Editing a helical minibinder against a putative Dam methyltransferase

A phenylalanine on one of the target's strands is the landmark of this site, part of a nonpolar patch that includes prolines and is bordered by charged loops. The target is a putative DNA N-6-adenine-methyltransferase (Dam), and the binder is a 70-residue miniprotein.

Target sequence: MNVHFSSDKQTWETPQDLFDKLNDIFNFNLDACAEHDTAKVKKYFTIDDNALIQDWIGSVWCNPPYNREQIKFIEKALNESLKHKSTVVLLIPARPETKVWQNVIFKSASQICFIKGRLKFGNSKYNAPFPSALIVFGKHIDLSEFGFCVY

Starting binder sequence: MSELIKLLLSEASDDESKYMAKEIIRTFRAYRKTEKYNSPKTRKALKGYMYLLAKEDGFSDEVLRLIRKL

This is the structural model for those sequences.
């Protein structure tokens, strides 16, 4: 039985120029939330791997789904940074008014950077309408070249 | 209604500036709720973020001044 479903893309392909700059700093060894054709790191998890049940060891890039499941990836990233002493860098919408920002990110992030401007994600014709942020768990690092930073 | 909210709404004329005014207003409401329960670091971050958004979207100097005074 063939099951066709319209894949509703909940991932936004990381802009390559942004990734390259961050990779020069962090030397990522894992892309936790990738697709086979757009993965930014040789070792990566796809939706079929389910990153939420995997170990995130080393230096980890995480551009999680931009939906209600994103909170789980933020919490996973923190837990893995503590459990494995990993560095995890997330690219997420800037929503500092929300409970996950107030209760998790502001309390636990080693670095927060509100990215200046609007990103053009690789699978999009236009700049995203929402502001973006970089969140780092597990390593203090100066990201001020990318925007307004808070520790 | 606060003067900052009034100015943001009055200055937002196209879809992009309306979206950003809404973002700044949501952040401002969160900022006001943090008076007793958030660290000074969090309040500084929310204030700095509002300023960043307002400046990038070209809101007036008066909007920027009101944010700086928070």
């Amino acid at each position: 039985m063939n099951v066709h479903f319209s894949s509703d893309k909940q991932t936004w392909e990381t802009p390559q120029d942004l990734f390259d700059k961050l990779n020069d700093i962090f030397n990522f060894n894992l892309d936790a939330c990738a697709e086979h054709d757009t993965a930014k790191v040789k070792k990566y998890f796809t939706i079929d791997d389910n990153a939420l049940i995997q170990d995130w060891i080393g230096s980890v890039w995480c551009n999680p789904p931009y939906n209600r499941e994103q909170i789980k990836f933020i919490e996973k990233a923190l837990n893995e940074s503590l459990k494995h002493k990993s560095t995890v860098v997330l690219l997420i919408p800037a929503r500092p008014e929300t409970k996950v920002w107030q209760n998790v990110i502001f309390k636990s992030a080693s670095q927060i950077c509100f990215i200046k401007g609007r990103l053009k994600f690789g699978n999009s014709k236009y700049n995203a309408p929402f502001p973006s942020a970089l969140i780092v768990f597990g390593k203090h690092i100066d990201l001020s070249e990318f925007g307004f930073c808070v520790y | 209604m606060s003067e900052l909210i009034k100015l943001l709404l009055s200055e937002a004329s196209d879809d992009e500036s309306k979206y950003m005014a809404k973002e700044i207003i949501r952040t401002f409401r969160a900022y006001r709720k943090t008076e007793k329960y958030n660290s000074p670091k969090t309040r500084k971050a929310l204030k700095g973020y509002m300023y960043l958004l307002a400046k990038e979207d070209g809101f007036s100097d008066e909007v920027l001044r009101l944010i700086r005074k928070l």

The strand phenylalanine is the target's F114, and the patch also takes in A94, P96, F106 and P131, with R95, E97, K116 and R118 around it. The binder lays its third helix across the patch, while its second helix faces the loops. All structures and outcomes here are computed, with each effect coming from a comparison of predicted interfaces and none from measurement. Each candidate makes one edit to the best design so far and is compared with it.

Candidate 1. D57->L leaves predicted affinity about where it was. The aspartate, on the third helix, forms a salt bridge with the target's R118, whereas leucine only grazes that arginine. Exposed charge pairs often gain little over their separate interactions with water, which may be why this one is dispensable. The starting design stays.

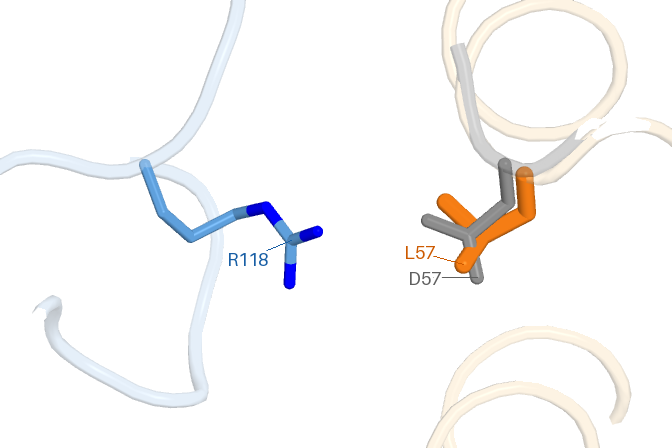
D57->L beside the target's R118, with the old side chain gray, the new one orange and target residues blue. These views use one predicted model apiece and draw its polar contacts as dashes; a bond that most other predictions lack is treated as absent in the text.

Candidate 2. T42->A is favored by the calculation. Both residues rest against the target's F106, but with alanine the binder's K41 gains a hydrogen bond to the target's A109 backbone, and the binder's A45 reaches F114. Alanine is smaller and a better helix former than threonine, so it plausibly lets the third helix settle closer. This becomes the best design so far.

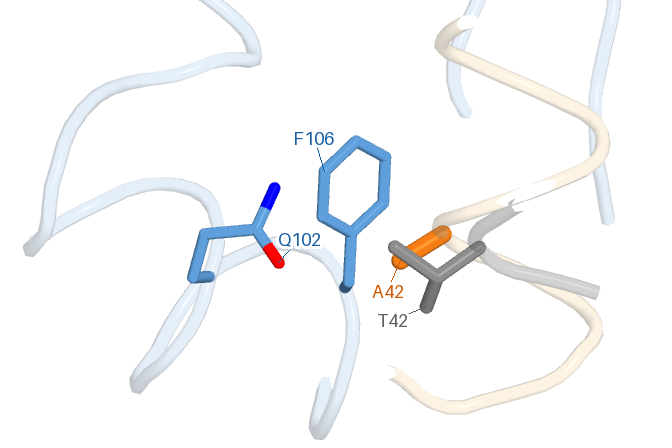
T42->A with the target's Q102 and F106.

Candidate 3. Y49->F is predicted to bind more tightly. Either ring, projecting from the third helix, sits among the target's A94, P96, F114 and P131. The edit gives up tyrosine's hydrogen bond to the A94 backbone, and the binder's M20 loses contact with P131. My inference is that burying a hydroxyl in this greasy pocket costs more than its hydrogen bond repays. F49 is carried forward alongside A42.

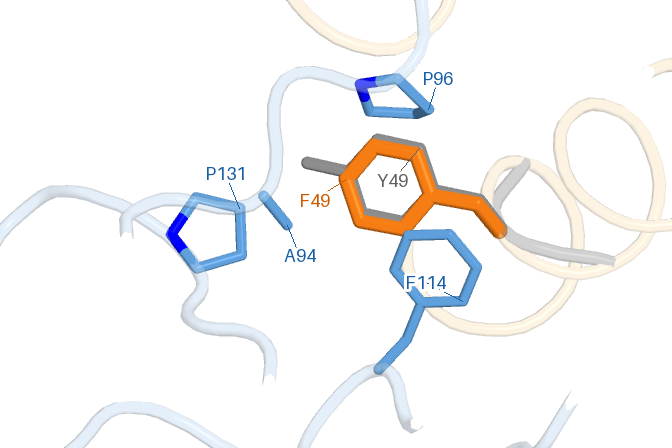
Y49->F among the target's A94, P96, F114 and P131.

Candidate 4. A42->S makes no real difference in silico. Serine keeps the contact with the target's F106 and adds a hydrogen bond to its Q102. That bond may only offset serine's greater polarity and weaker helix preference, so alanine stays.

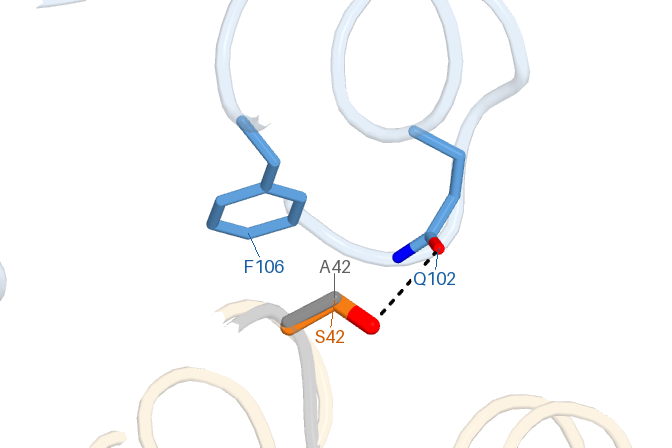
A42->S with the target's Q102 and F106.

Candidate 5. With A42->G, predicted affinity decreases. Alanine's methyl group lies against the target's F106, and glycine hardly reaches the ring. Glycine also tends to loosen a helix. Taken with threonine and serine, this suggests that the position needs a side chain, but a small one. A42 is retained.

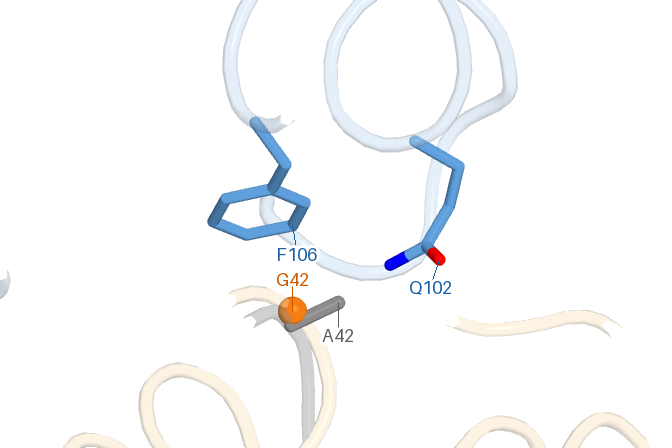
A42->G with the target's Q102 and F106.

Candidate 6. F49->W is strongly disfavored by the calculation. Tryptophan still meets the target's A94, P96, F114 and P131, but the binder's M20 comes away from R118 and its L52 from F114. The larger ring probably props the binder off the surface, at the expense of neighboring contacts. Phenylalanine stays.

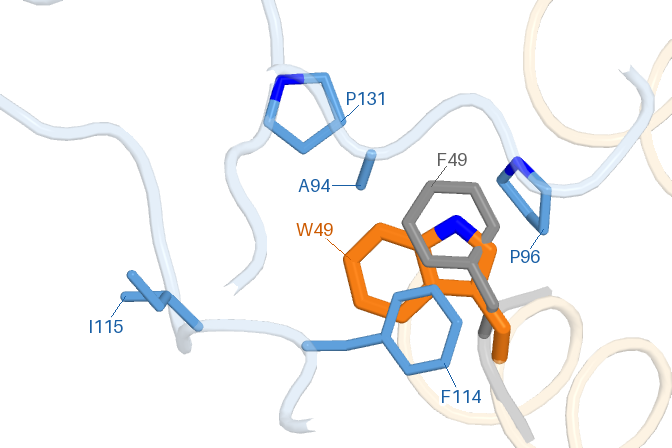
F49->W among the target's A94, P96, F114, I115 and P131.

Candidate 7. R26->E performs about the same in silico. On the second helix, the arginine forms a salt bridge with the target's E97 but also sits near the positively charged R95. Glutamate still lies against E97, with neither the bridge nor the repulsion from R95. These effects may roughly cancel, and R26 remains.

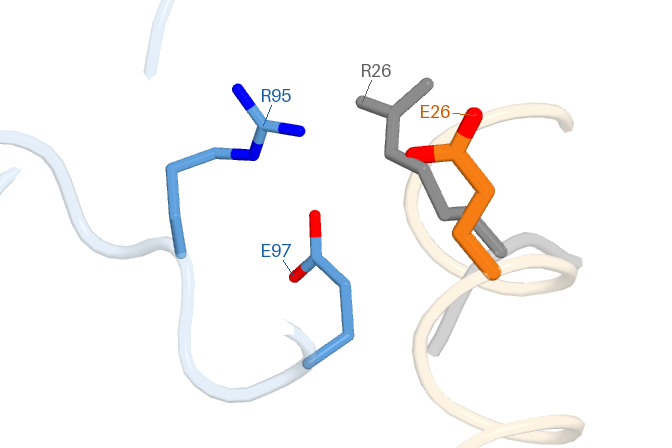
R26->E beside the target's R95 and E97.

Candidate 8. F49->I is much less likely to bind, by the model. Isoleucine keeps the target's P96 and F114 but misses A94 and P131. Elsewhere, the binder's K41 shifts from the target's A109 and V150 to F106, its R26 stops packing against E97, and its E23 reaches P131. A short, branched side chain seems unable to span the pocket as a flat ring does, so the edit is dropped.

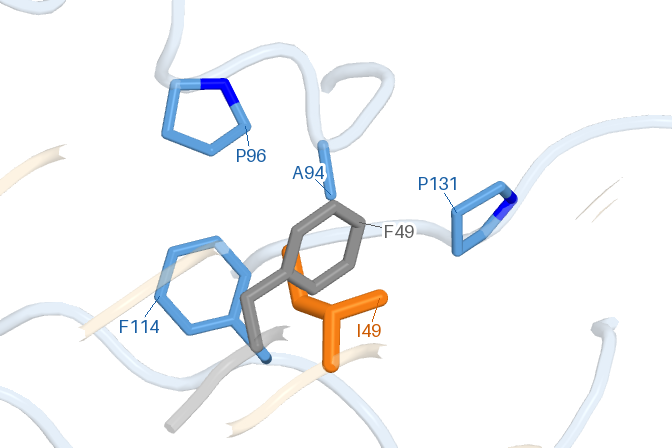
F49->I among the target's A94, P96, F114 and P131.

Candidate 9. Y19->F has a neutral effect on predicted affinity. This second-helix tyrosine only brushes the target's P129 and F130 in the best design so far. Phenylalanine makes firmer contact with P129, and the binder's K41 gains a hydrogen bond to the target's F106 backbone. Removing a hydroxyl seems to matter little at this peripheral spot, and Y19 stays.

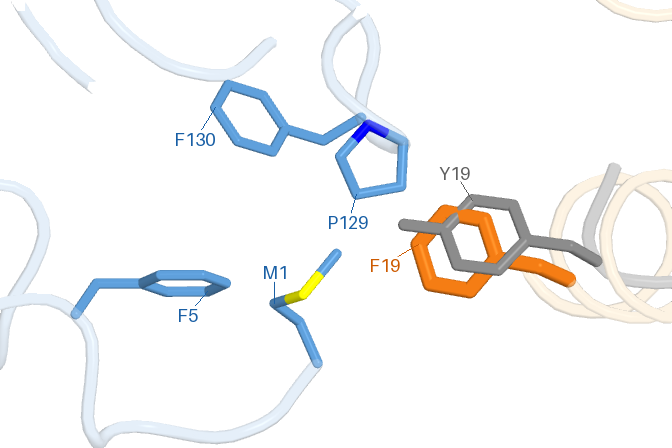
Y19->F with the target's M1, F5, P129 and F130.

Candidate 10. The calculation is indifferent to K44->R. The lysine, on the third helix, skims the target's F148, while arginine hydrogen bonds to the backbone of Y151, the target's last residue. A bond from a flexible side chain to an exposed chain end is probably worth little. Lysine is kept.

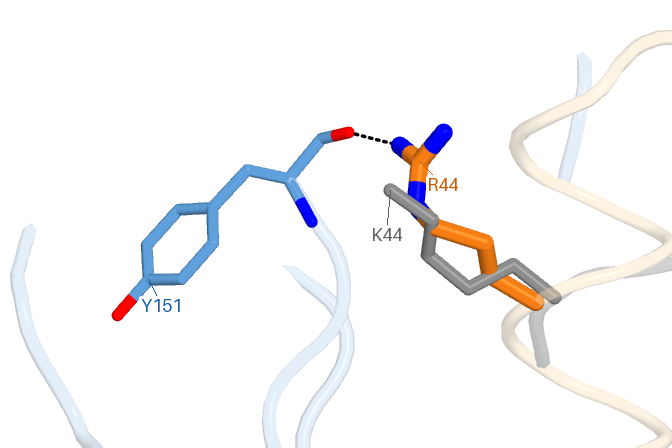
K44->R beside the target's Y151.

Candidate 11. L52->K underperforms in silico. Like leucine, lysine leans on the target's F114 from the third helix, and it adds a hydrogen bond to the I115 backbone. The binder's K44 also bonds to the target's V150 backbone, but its K41 loses both A109 and V150. Leucine is likely the better cover for an aromatic face, and a positive charge may be unwelcome near the target's K116. L52 stays.

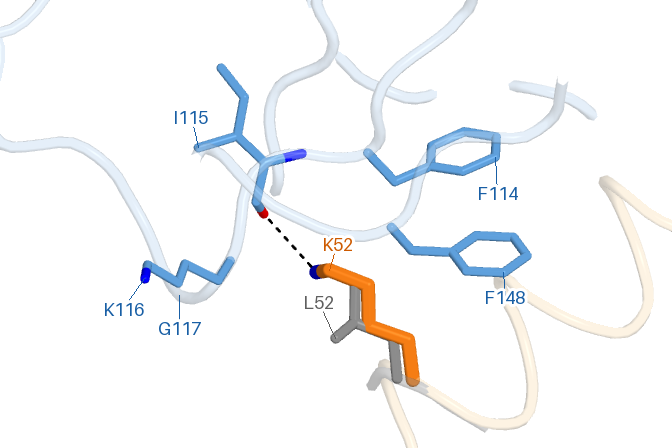
L52->K with the target's F114, I115, K116, G117 and F148.

Candidate 12. F49->P is predicted to bind far more weakly. The model finds no reliable placement for the binder, so there are no new contacts to compare. Proline removes the ring that spans the target's A94, P96, F114 and P131, and it lacks the backbone NH that a mid-helix residue needs. Both probably contribute, and the edit is discarded.

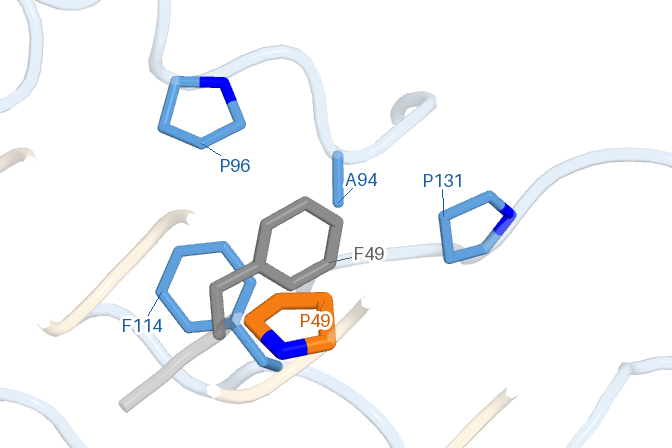
F49->P with the target's A94, P96, F114 and P131.

Candidate 13. For F49->L, predicted affinity falls, though less steeply than with isoleucine. Leucine holds the target's A94, P96 and F114 but falls short of P131. The binder's K44 picks up the target's F148 and V150, while its K41 lets go of A109 and V150. Leucine appears to fill the pocket only partly, so F49 stays.

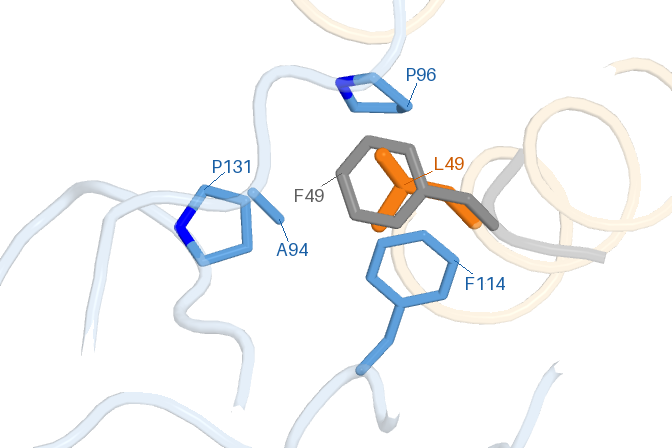
F49->L among the target's A94, P96, F114 and P131.

Candidate 14. E56->Y is neither favored nor disfavored by the calculation. Late in the third helix, glutamate lies along the target's K116 and hydrogen bonds to the G117 backbone. Tyrosine keeps only the K116 contact, while the binder's E16 gains contact with R118 and its Y19 with F130. It looks like an even trade, and E56 remains.

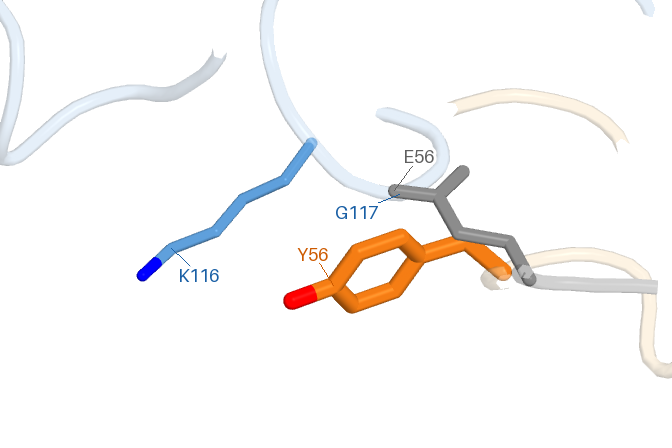
E56->Y beside the target's K116 and G117.

Candidate 15. E23->D outperforms the best design so far in silico. The glutamate, on the second helix, makes only glancing contact with the target's R95, whereas aspartate forms a salt bridge with R118 and sits against P131. The binder's K41 moves its hydrogen bond from the target's A109 backbone to that of F106, and its E56 loses the bond to G117. The charge is unchanged, so the gain likely comes from the shorter side chain placing it better. D23 is carried forward.

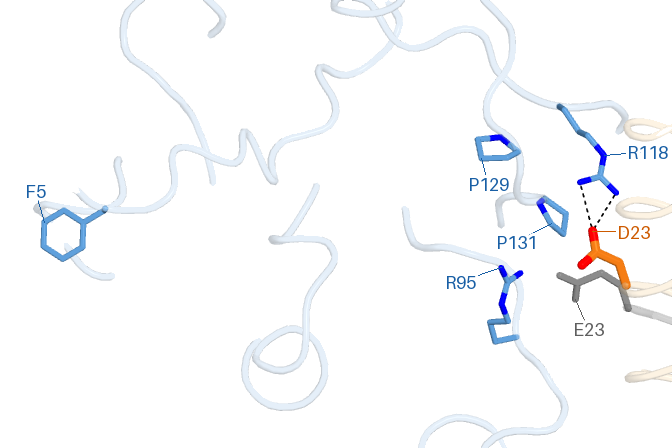
E23->D with the target's F5, R95, R118, P129 and P131.

Candidate 16. R26->H is less likely to bind, by the model. Arginine now lies against both R95 and E97 of the target. Histidine keeps only E97, with a hydrogen bond replacing the salt bridge, and the binder's M20 loses R118. Glutamate gave up the bridge without penalty, albeit before D23 was present, so that loss alone is a doubtful explanation. A short, rigid ring may simply fit less well, and R26 stays.

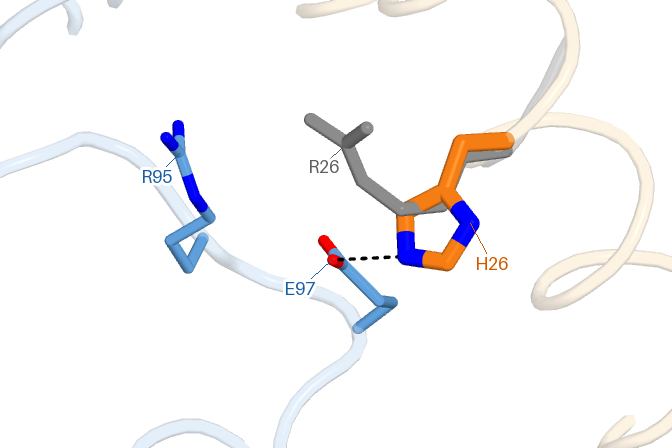
R26->H beside the target's R95 and E97.

Candidate 17. L46->Y ties with the best design so far in the calculation. Leucine, on the third helix, rests on the target's P96. Tyrosine keeps that contact, reaches F106, and hydrogen bonds to Q102 and the P96 backbone. The contacts do not explain why these additions bring no predicted gain. Leucine is kept.

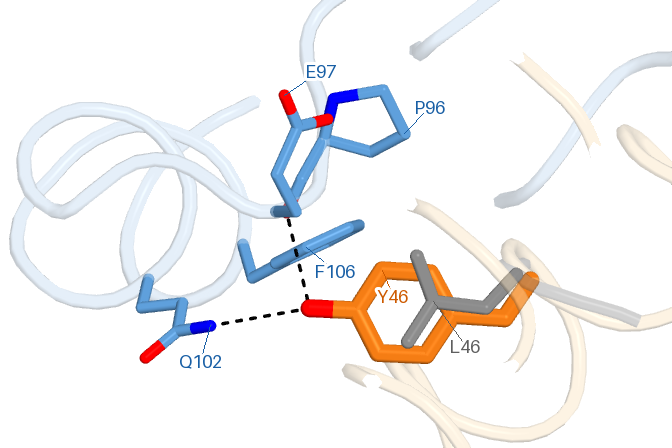
L46->Y with the target's P96, E97, Q102 and F106.

Candidate 18. Predicted affinity holds steady with L53->M. Leucine presses on the target's P131 from the third helix, while methionine scarcely meets it. The binder's F49 and D23 also contact that proline, which may explain the tolerance. L53 stays.

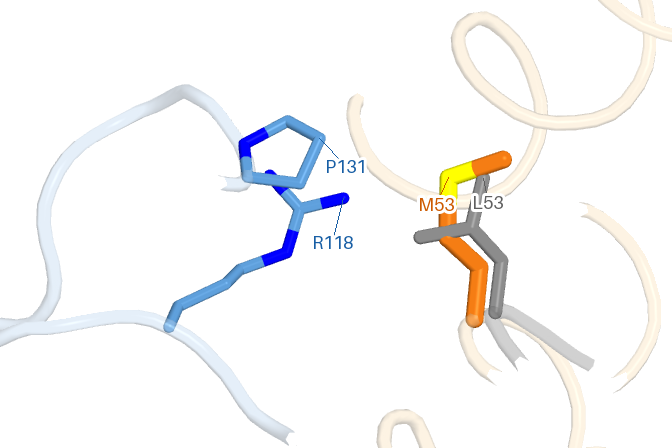
L53->M with the target's R118 and P131.

The best design overall is candidate 15, which combines T42->A, Y49->F and E23->D. It is predicted to bind much more tightly than the starting design, and its interface is modelled with confidence.

Final binder sequence: MSELIKLLLSEASDDESKYMAKDIIRTFRAYRKTEKYNSPKARKALKGFMYLLAKEDGFSDEVLRLIRKL

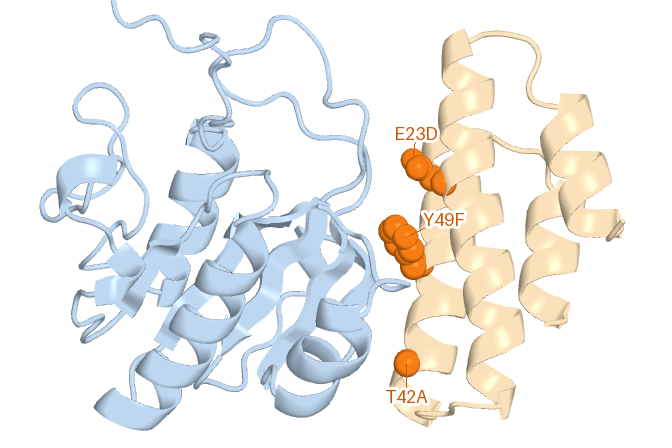
The final complex, with the target pale blue, the binder pale orange and the side chains that differ from the start as orange spheres.

Above all, the predictions favor phenylalanine at binder position 49, spanning the target's A94, P96, F114 and P131. Tyrosine and leucine do less well there, and tryptophan, isoleucine and proline do far worse. Around that anchor they favor a small side chain, alanine or serine, at position 42 against the target's F106, and leucine over lysine at position 52 against F114. On the second helix they favor aspartate at position 23, paired with the target's R118.

Binder positions 19, 44, 46, 53, 56 and 57 each tolerate the replacement tried, and position 26 accepts arginine or glutamate. Besides the poor fits at position 49, the predictions argue against glycine or threonine at 42, a positive charge at 52 and histidine at 26. Added hydrogen bonds alone bring no computed benefit in these candidates, so fit the nonpolar patch closely first, then adjust the reach of the charges around it.